Designing a minibinder against a HicA family toxin

An arginine on a short helix, surrounded by other basic residues, was the most distinctive feature of this site on the type II toxin-antitoxin system HicA family toxin from Methylobacteriaceae. The site also included an accessible strand edge and a small hydrophobic patch.

Target sequence: MRPLPPLEALAHASRLLEAQGFHETARNDRGDSRYLARGEGPERLRLSNHARTPKQRRIHPEVMASLVIRAPKTEAQVAALVAAVLRDYAGGLARRG

Starting minibinder, 89 residues: SEEEEELEEIISIIEALANGKIDVINEEKFAQLFKRLKELIKELKKKGKLKKYAKRLKRALSRYYRDANYGDDDYDDDFEDFMELIDNQ

The predicted pose of the binder on its target:
């Protein structure tokens, strides 16, 4: 399988997360960071092609986990990354309880 | 020393982040990592052991912050605080 460029890989990750019940709630101004929620809670999962700064973590503590794709990924690699970020997201939800 | 080994491990993680080798980020763990980094810089500076790591650490942080600031609208002056802390003897 040919690798997807980072932005296409992130779009694919978003589709996989939507199949898991997530919906996009916001994007940054450039459109290369997406914030997803599942259910009614404030917690977010972030998809982006760049990491957050420590300031961004302090301002938006509701982001539990991020999937950051900066290099091409195959669809299989994206699926594995989505599974991994979902585990971190679930762990974050559990700790906020 | 244990502190020097820990600093080297943190630098390696930041290098991996900057180079796109870590894709899945547990946000709480990374917040604690940067907090711990600041503590280690201060401690090793007091002991006169920071200098041998300074160049590598500054390069790793510069790459990381350049990438992170690229996509966000907000300026993050924490980078300058790190540089000042590392450079002041």
């Amino acid at each position: 399988m040919r690798p997807l460029p980072p932005l296409e890989a992130l779009a694919h990750a978003s589709r996989l997360l939507e199949a898991q019940g997530f919906h996009e709630t916001a994007r940054n101004d450039r459109g290369d960071s997406r914030y997803l929620a599942r259910g009614e809670g404030p917690e977010r999962l972030r998809l982006s092609n760049h990491a957050r700064t420590p300031k961004q973590r302090r301002i938006h503590p509701e982001v539990m986990a991020s999937l950051v794709i900066r290099a091409p990924k195959t669809e299989a690699q994206v699926a594995a990354l989505v599974a991994a970020v979902l585990r971190d997201y679930a762990g974050g939800l559990a700790r906020r309880g | 020393s244990e502190e020097e080994e820990e600093l080297e491990e943190i630098i390696s993680i930041i290098e991996a982040l900057a180079n796109g080798k870590i894709d899945v980020i547990n946000e709480e763990k990374f917040a604690q990592l940067f907090k711990r980094l600041k503590e280690l810089i201060k401690e090793l500076k007091k002991k006169g052991k920071l200098k041998k790591y300074a160049k590598r650490l500054k390069r790793a942080l510069s790459r990381y912050y350049r990438d992170a600031n690229y996509g966000d609208d907000d300026y993050d002056d924490d980078f300058e605080d790190f540089m000042e802390l590392i450079d002041n003897q």

All structures and binding effects described here were computed, and confirming them would take experiments.

That arginine was target R57. In the starting model it formed a salt bridge with binder E27, hydrogen bonded to binder Y64 and lay against binder F30. The backbone of binder D23 and I25 paired with the target strand at V68 and S66, while binder V24 rested on the patch of target L81, A84 and V85. Each mutant was made from the running best, and its edits were kept only if predicted binding improved.

The first mutant, I22M with F34L, was predicted to weaken binding greatly. Binder I22, in a loop, had grazed target V68 and R70, and methionine found no lasting contact. In helix 2, leucine lay against target P54 as phenylalanine had. Some new packing appeared elsewhere, but binder V24 lost target A84 and V85, and binder I25 lost its backbone bond to target S66. Loosening of the binder strand may explain the result, though neither edit could be blamed alone.

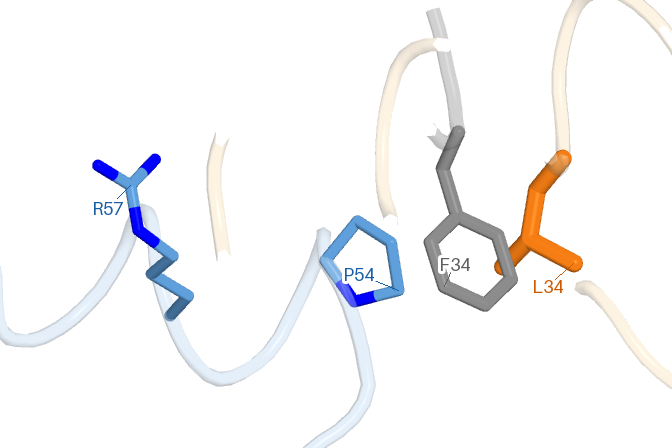
F34L beside target P54 and R57, with the old side chain in gray, the new one in orange and target residues in blue. Throughout, dashed lines are the polar contacts of just the one model drawn; the text follows the consensus of the predictions, so the two can differ.

For I25Q with Y64D, the predicted effect was strongly negative. Binder I25 had paired with target S66, and Y64 in helix 3 had hydrogen bonded to target R57 and the backbone of R52. The mutant could not be placed reliably on the target, so its contacts were unknown. Glutamine favors strands less than isoleucine, and aspartate lacks tyrosine's reach, so either edit could have contributed.

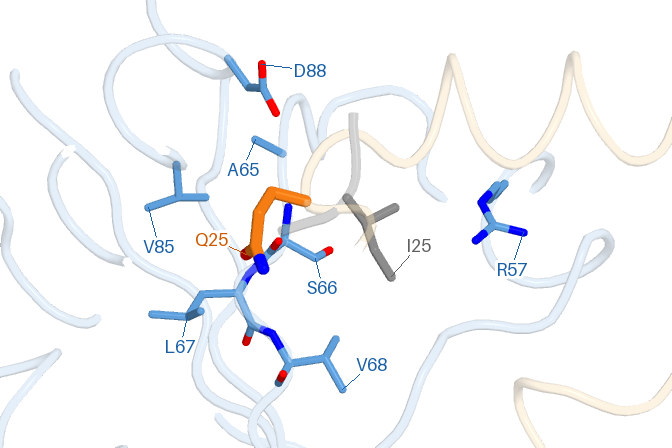
I25Q overlaid on the earlier pose, near target R57, S66, V68 and D88.

Combining F34L with Y65W was predicted to diminish binding sharply. Binder F34 and Y65, from helices 2 and 3, had both met target P54, with the tyrosine also covering T53. No dependable model of the new complex emerged. Shrinking one side chain while enlarging the other may have spoiled the fit around the proline.

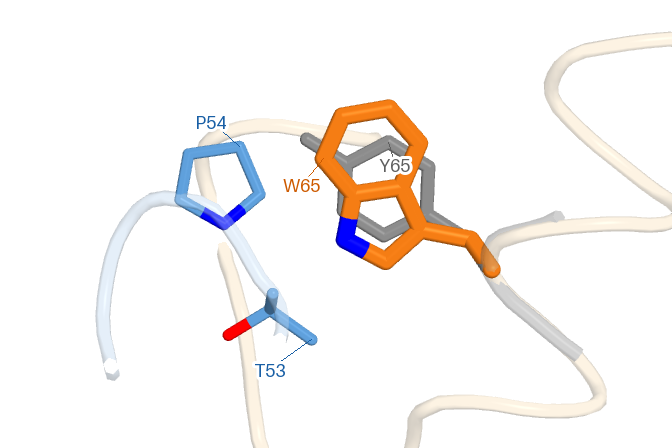
Y65W superimposed on the earlier pose, with target T53 and P54.

I25L with Y65A had a large negative predicted effect, and the binder's position became uncertain. Alanine removed the ring that had covered target T53 and P54, while leucine changed the branching of the strand residue paired with target S66. Both were plausible costs, but they could not be separated. The starting design remained the running best.

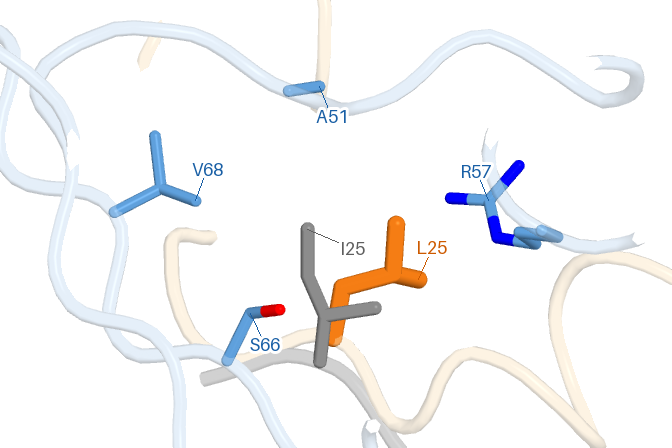
I25L laid over the earlier pose, among target A51, R57, S66 and V68.

D23E was predicted to strengthen binding. In the loop leading into the binder strand, aspartate had made a backbone bond with target V68, a salt bridge with K73 and contact with L81. Glutamate kept all of these and also rested against target V68, while binder A68 gained contact with target R52. The extra methylene probably added nonpolar contact without giving up the charge pair. D23E was carried forward.

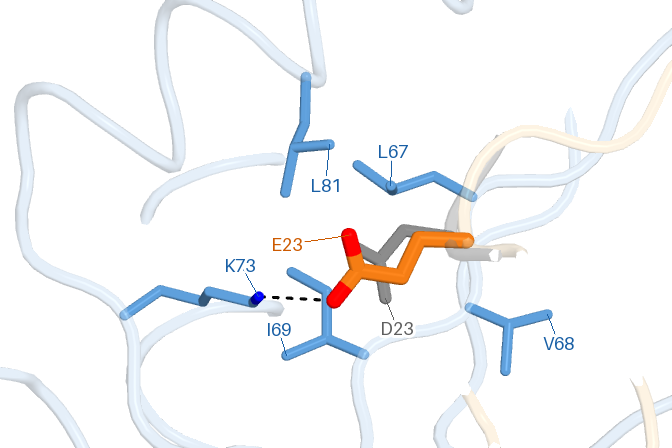
D23E with target V68, K73 and L81.

I25A was predicted to weaken binding severely. In the running best, this strand isoleucine lay across target S66 and V68 and shared a backbone bond with S66. Alanine held none of that and only brushed target D88. Despite some gains elsewhere, neighboring binder V24 lost target A84 and V85. Since alanine can make the same backbone bonds, the branched side chain seemed to be what held the strand in place.

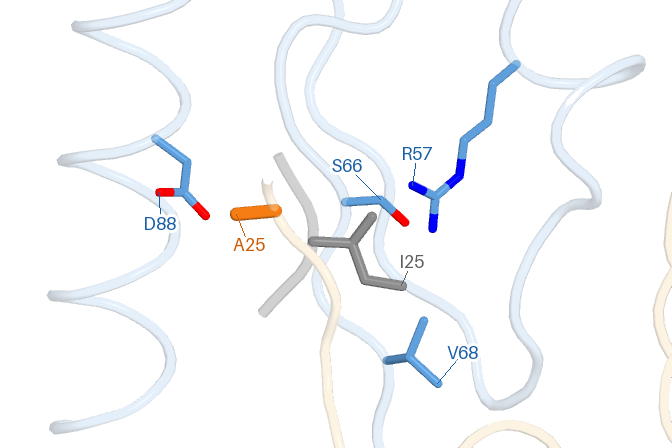
I25A among target R57, S66, V68 and D88.

D67E left predicted binding essentially unchanged. In binder helix 3, aspartate had formed a salt bridge with target R70 and a hydrogen bond to the backbone of A51. Glutamate retained just the salt bridge, suggesting that either acid could serve the arginine. The edit was not kept.

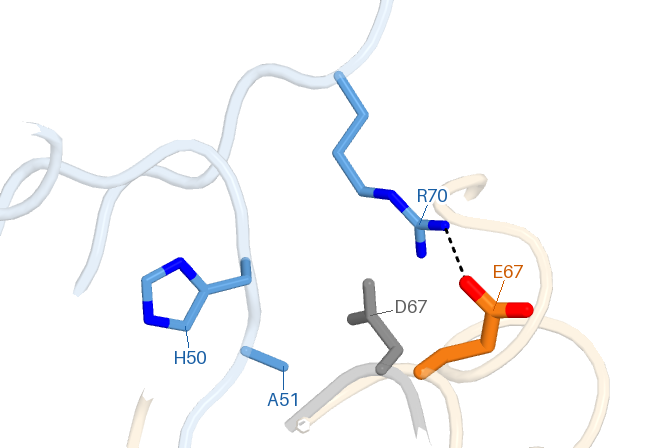
D67E near target H50, A51 and R70.

The predicted effect of E27G was negative. From binder helix 2, glutamate had formed salt bridges with target R52 and R57, hydrogen bonded to S66, paired backbones with M64 and lain along V63 to A65. Glycine merely skimmed target R57, and binder Y64 lost its bond to that arginine. Removing an acid so well matched to this basic surface was the likely cost.

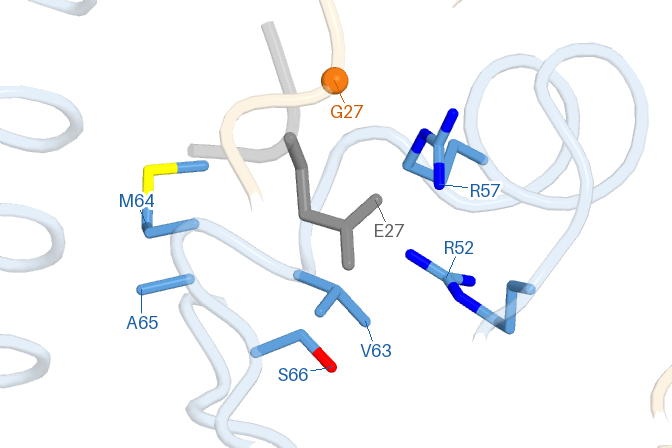
E27G facing target R52, R57 and V63 to S66.

E23K was predicted to diminish binding greatly. The loop glutamate had contacted target V68 and L81 and paired with K73, whereas the lysine mutant had no trustworthy placement. Because both acids had formed that salt bridge, replacing attraction with repulsion was the simplest explanation.

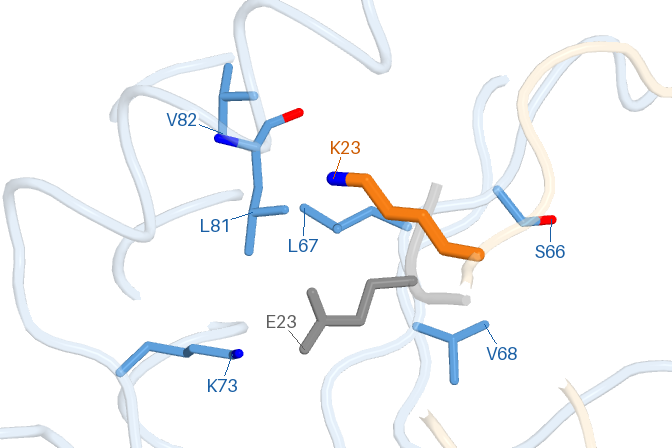
E23K overlaid on the earlier pose, beside target V68, K73 and L81.

F34H with D72I made little difference to predicted binding and was set aside. Histidine in helix 2 preserved the contact with target P54, perhaps because another flat ring could cover the proline. Binder D72, in a loop, had a salt bridge with target R46, a hydrogen bond to H50 and contact with Q56, all of which isoleucine gave up. Those contacts apparently mattered little, unless the edits offset each other.

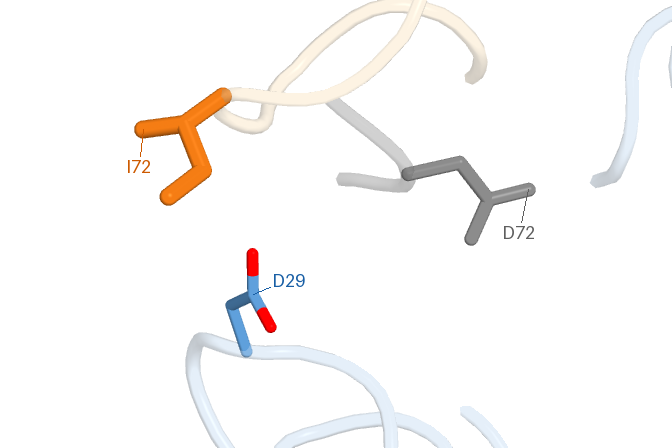
D72I near target D29, with the old binder superimposed on the new pose.

Together, Y65F and Y70K were predicted to boost binding. Both lay in binder helix 3. Phenylalanine covered target T53 and P54 as tyrosine had, so the hydroxyl looked dispensable. Binder Y70 had leaned on target R30 and hydrogen bonded to it, whereas lysine bonded to R30 through its backbone. Binder D72 also lost its bond to target H50. These contacts did not explain the gain or show which edit produced it. Both joined the running best.

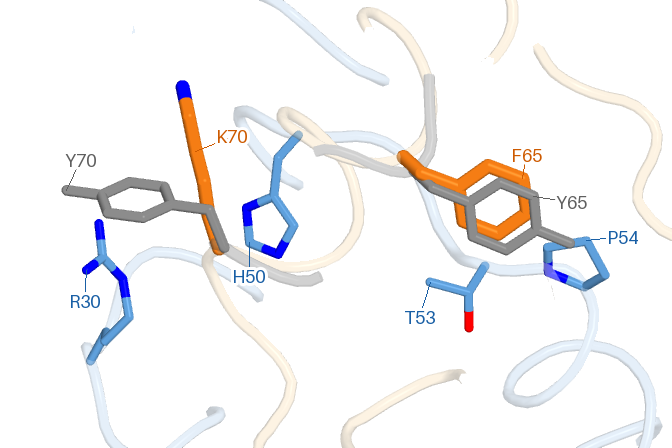
Y65F and Y70K with target R30, H50, T53 and P54.

For V24K with F34W, the predicted effect was large and negative, and no reliable complex was obtained. The strand valine had sat on target L81, A84 and V85, a nonpolar surface poorly suited to a charged lysine. Tryptophan in helix 2 might also have crowded target P54, where phenylalanine had fitted.

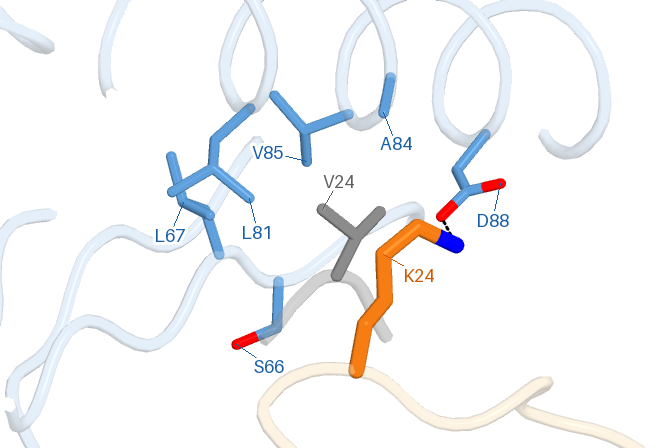
V24K at target L81, A84, V85 and D88.

L17E with D72P was predicted to leave binding about the same. In binder helix 1, glutamate kept leucine's backbone bond to target R70 and added a salt bridge to it. Loop residue D72 of the binder by then only grazed target N28 and Q56, and proline made no stable contact. Binder I25 lost its packing against target V68. The new charge pair brought no evident net benefit, and neither edit was retained.

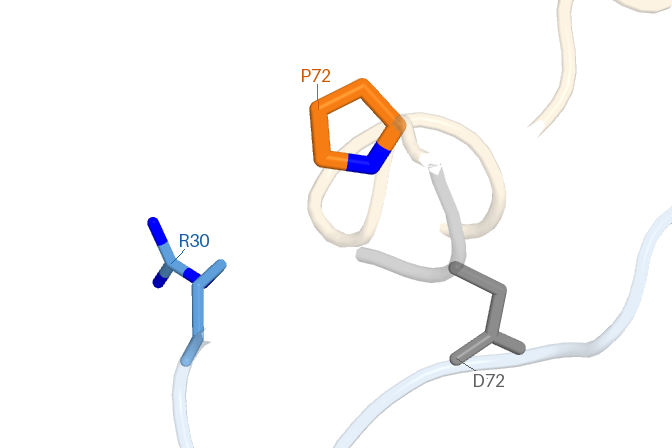
D72P near target R30, with the old binder laid over the new pose.

E27T with G71T was predicted to weaken binding substantially. Threonine at binder position 27 touched target R57 but lost glutamate's salt bridges and its bonds to target M64 and S66. In the loop after helix 3, threonine settled against target H50, which glycine had hardly reached. As with E27G, binder Y64 lost its bond to target R57. That resemblance pointed to the missing glutamate, although replacing a flexible glycine may have added to the penalty.

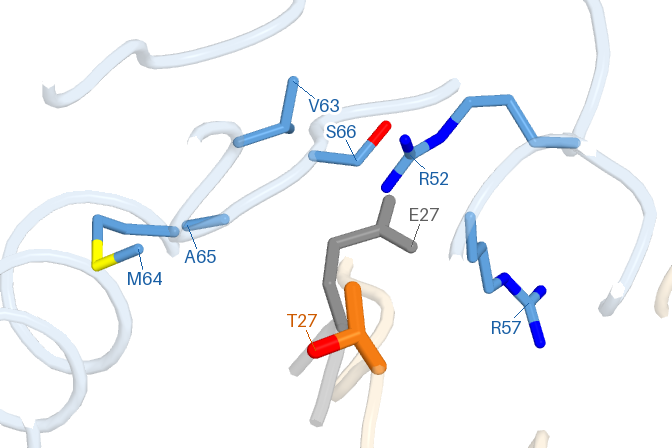
E27T opposite target R52, R57, M64 and S66.

The predicted effect of L17Q with F30W was positive. Glutamine in helix 1 kept the backbone bond to target R70 and added a side-chain hydrogen bond that leucine could not make. In helix 2, binder F30 had only glancing contact with target R57 in the running best, while tryptophan packed against it, as suits a broad aromatic ring beside an arginine. Binder E23 also gained packing with target K73, and binder D78 a bond to the backbone of target K55. Either edit might have supplied the benefit, and both were carried forward.

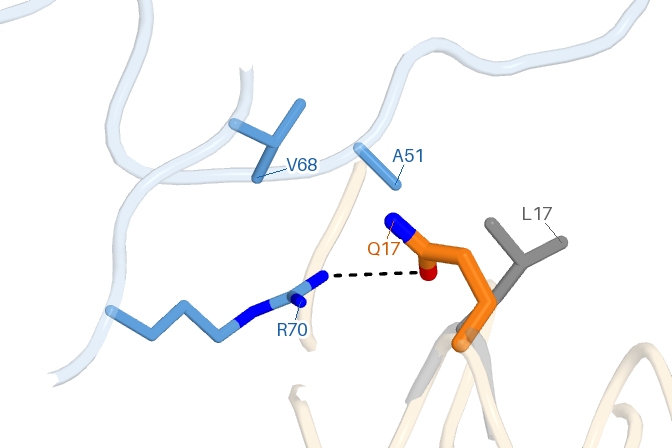
L17Q alongside target A51, V68 and R70.

N69M with E80D had a neutral predicted effect. Binder position 69, in helix 3, just brushed target T53 with either side chain, and position 80, in helix 4, had no lasting target contact before or after. Both seemed peripheral, and the running best stood.

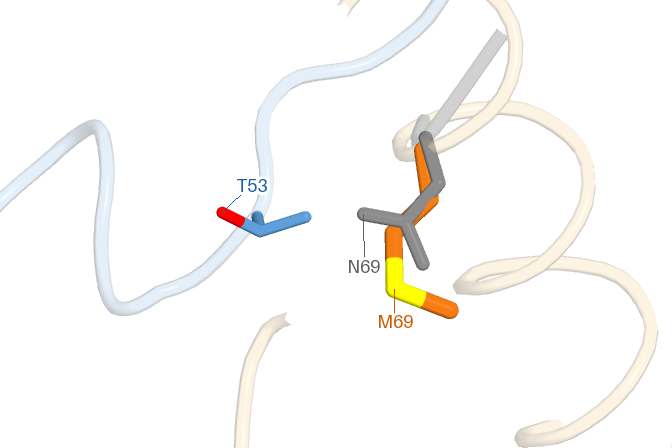
N69M next to target T53.

E3D with V24T was predicted to diminish binding. Binder position 3, in helix 1, had no stable target contact with either acid. Threonine on the strand still covered target L81, A84 and V85, though binder Y64 lost packing with target R52. Threonine resembles valine in shape but brings a hydroxyl to a nonpolar patch, making it the likelier cause, although it was not tested alone.

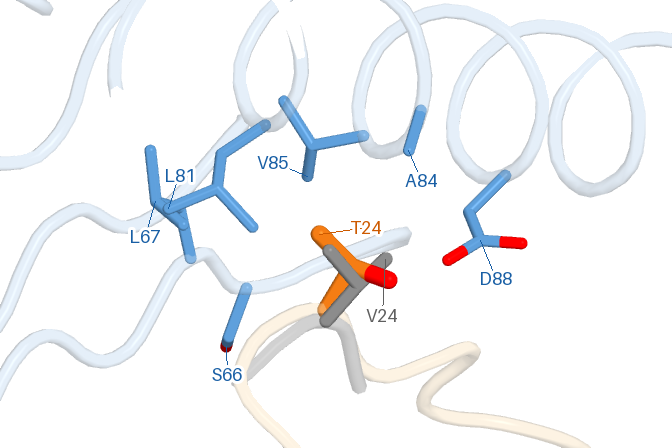
V24T against target L81, A84 and V85.

With N69M and D73E, predicted binding scarcely moved. Methionine again only skimmed target T53. Binder D73, in a loop, had sat close to the like-charged target D29, whereas glutamate held no persistent contact. Easing that apparent repulsion brought no clear benefit, and the edits were dropped.

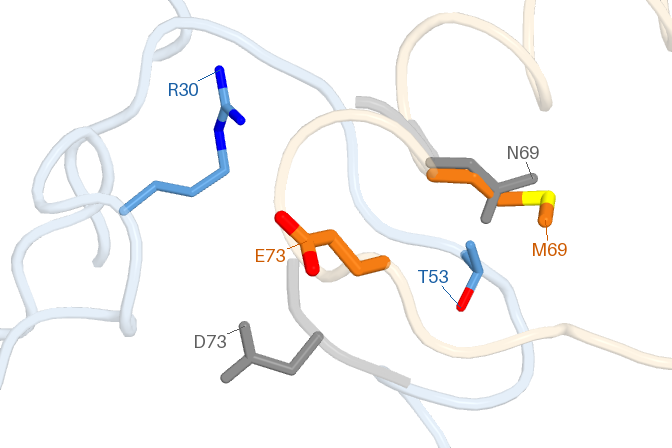
D73E and N69M near target R30 and T53, with the old binder overlaid on the new pose.

The overall best design carried L17Q, D23E, F30W, Y65F and Y70K. It was predicted to bind far more strongly than the starting design, and its interface was modelled with confidence.

Final sequence: SEEEEELEEIISIIEAQANGKIEVINEEKWAQLFKRLKELIKELKKKGKLKKYAKRLKRALSRYFRDANKGDDDYDDDFEDFMELIDNQ

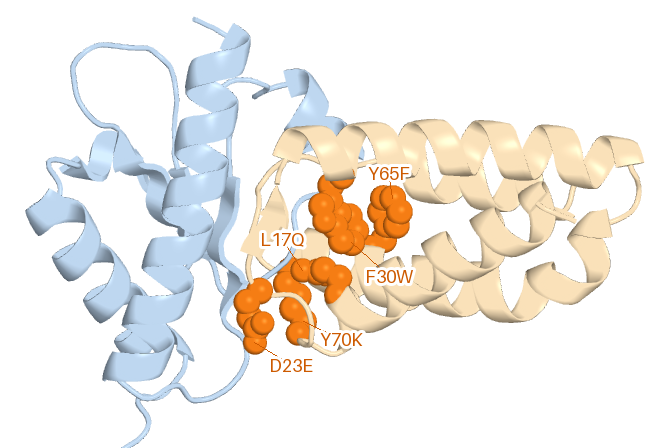
The final complex, with the target in pale blue, the binder in pale orange and side chains that differ from the start as orange spheres.

The predictions favored a binder anchored along the target's strand edge. That meant an acid at binder position 23, preferably glutamate, for target K73, and a nonpolar valine at 24 for target L81, A84 and V85. It also meant isoleucine at binder position 25 to support pairing with target S66, and glutamate at 27 to engage target R52 and R57.

Around this anchor, the favored design placed binder W30 and Y64 at target R57, the rings of binder F34 and F65 on target P54, and the polar binder Q17 and acidic D67 at target R70. Most of these choices were tested only in paired edits and were therefore less certain. Binder positions 69, 72 and 73 appeared tolerant of change. The predictions argued against reversing the charge at binder position 23, trimming the side chain at 25 or removing the acid at 27, and more tentatively against a polar residue at 24 or the loss of a ring at 34, 64 or 65.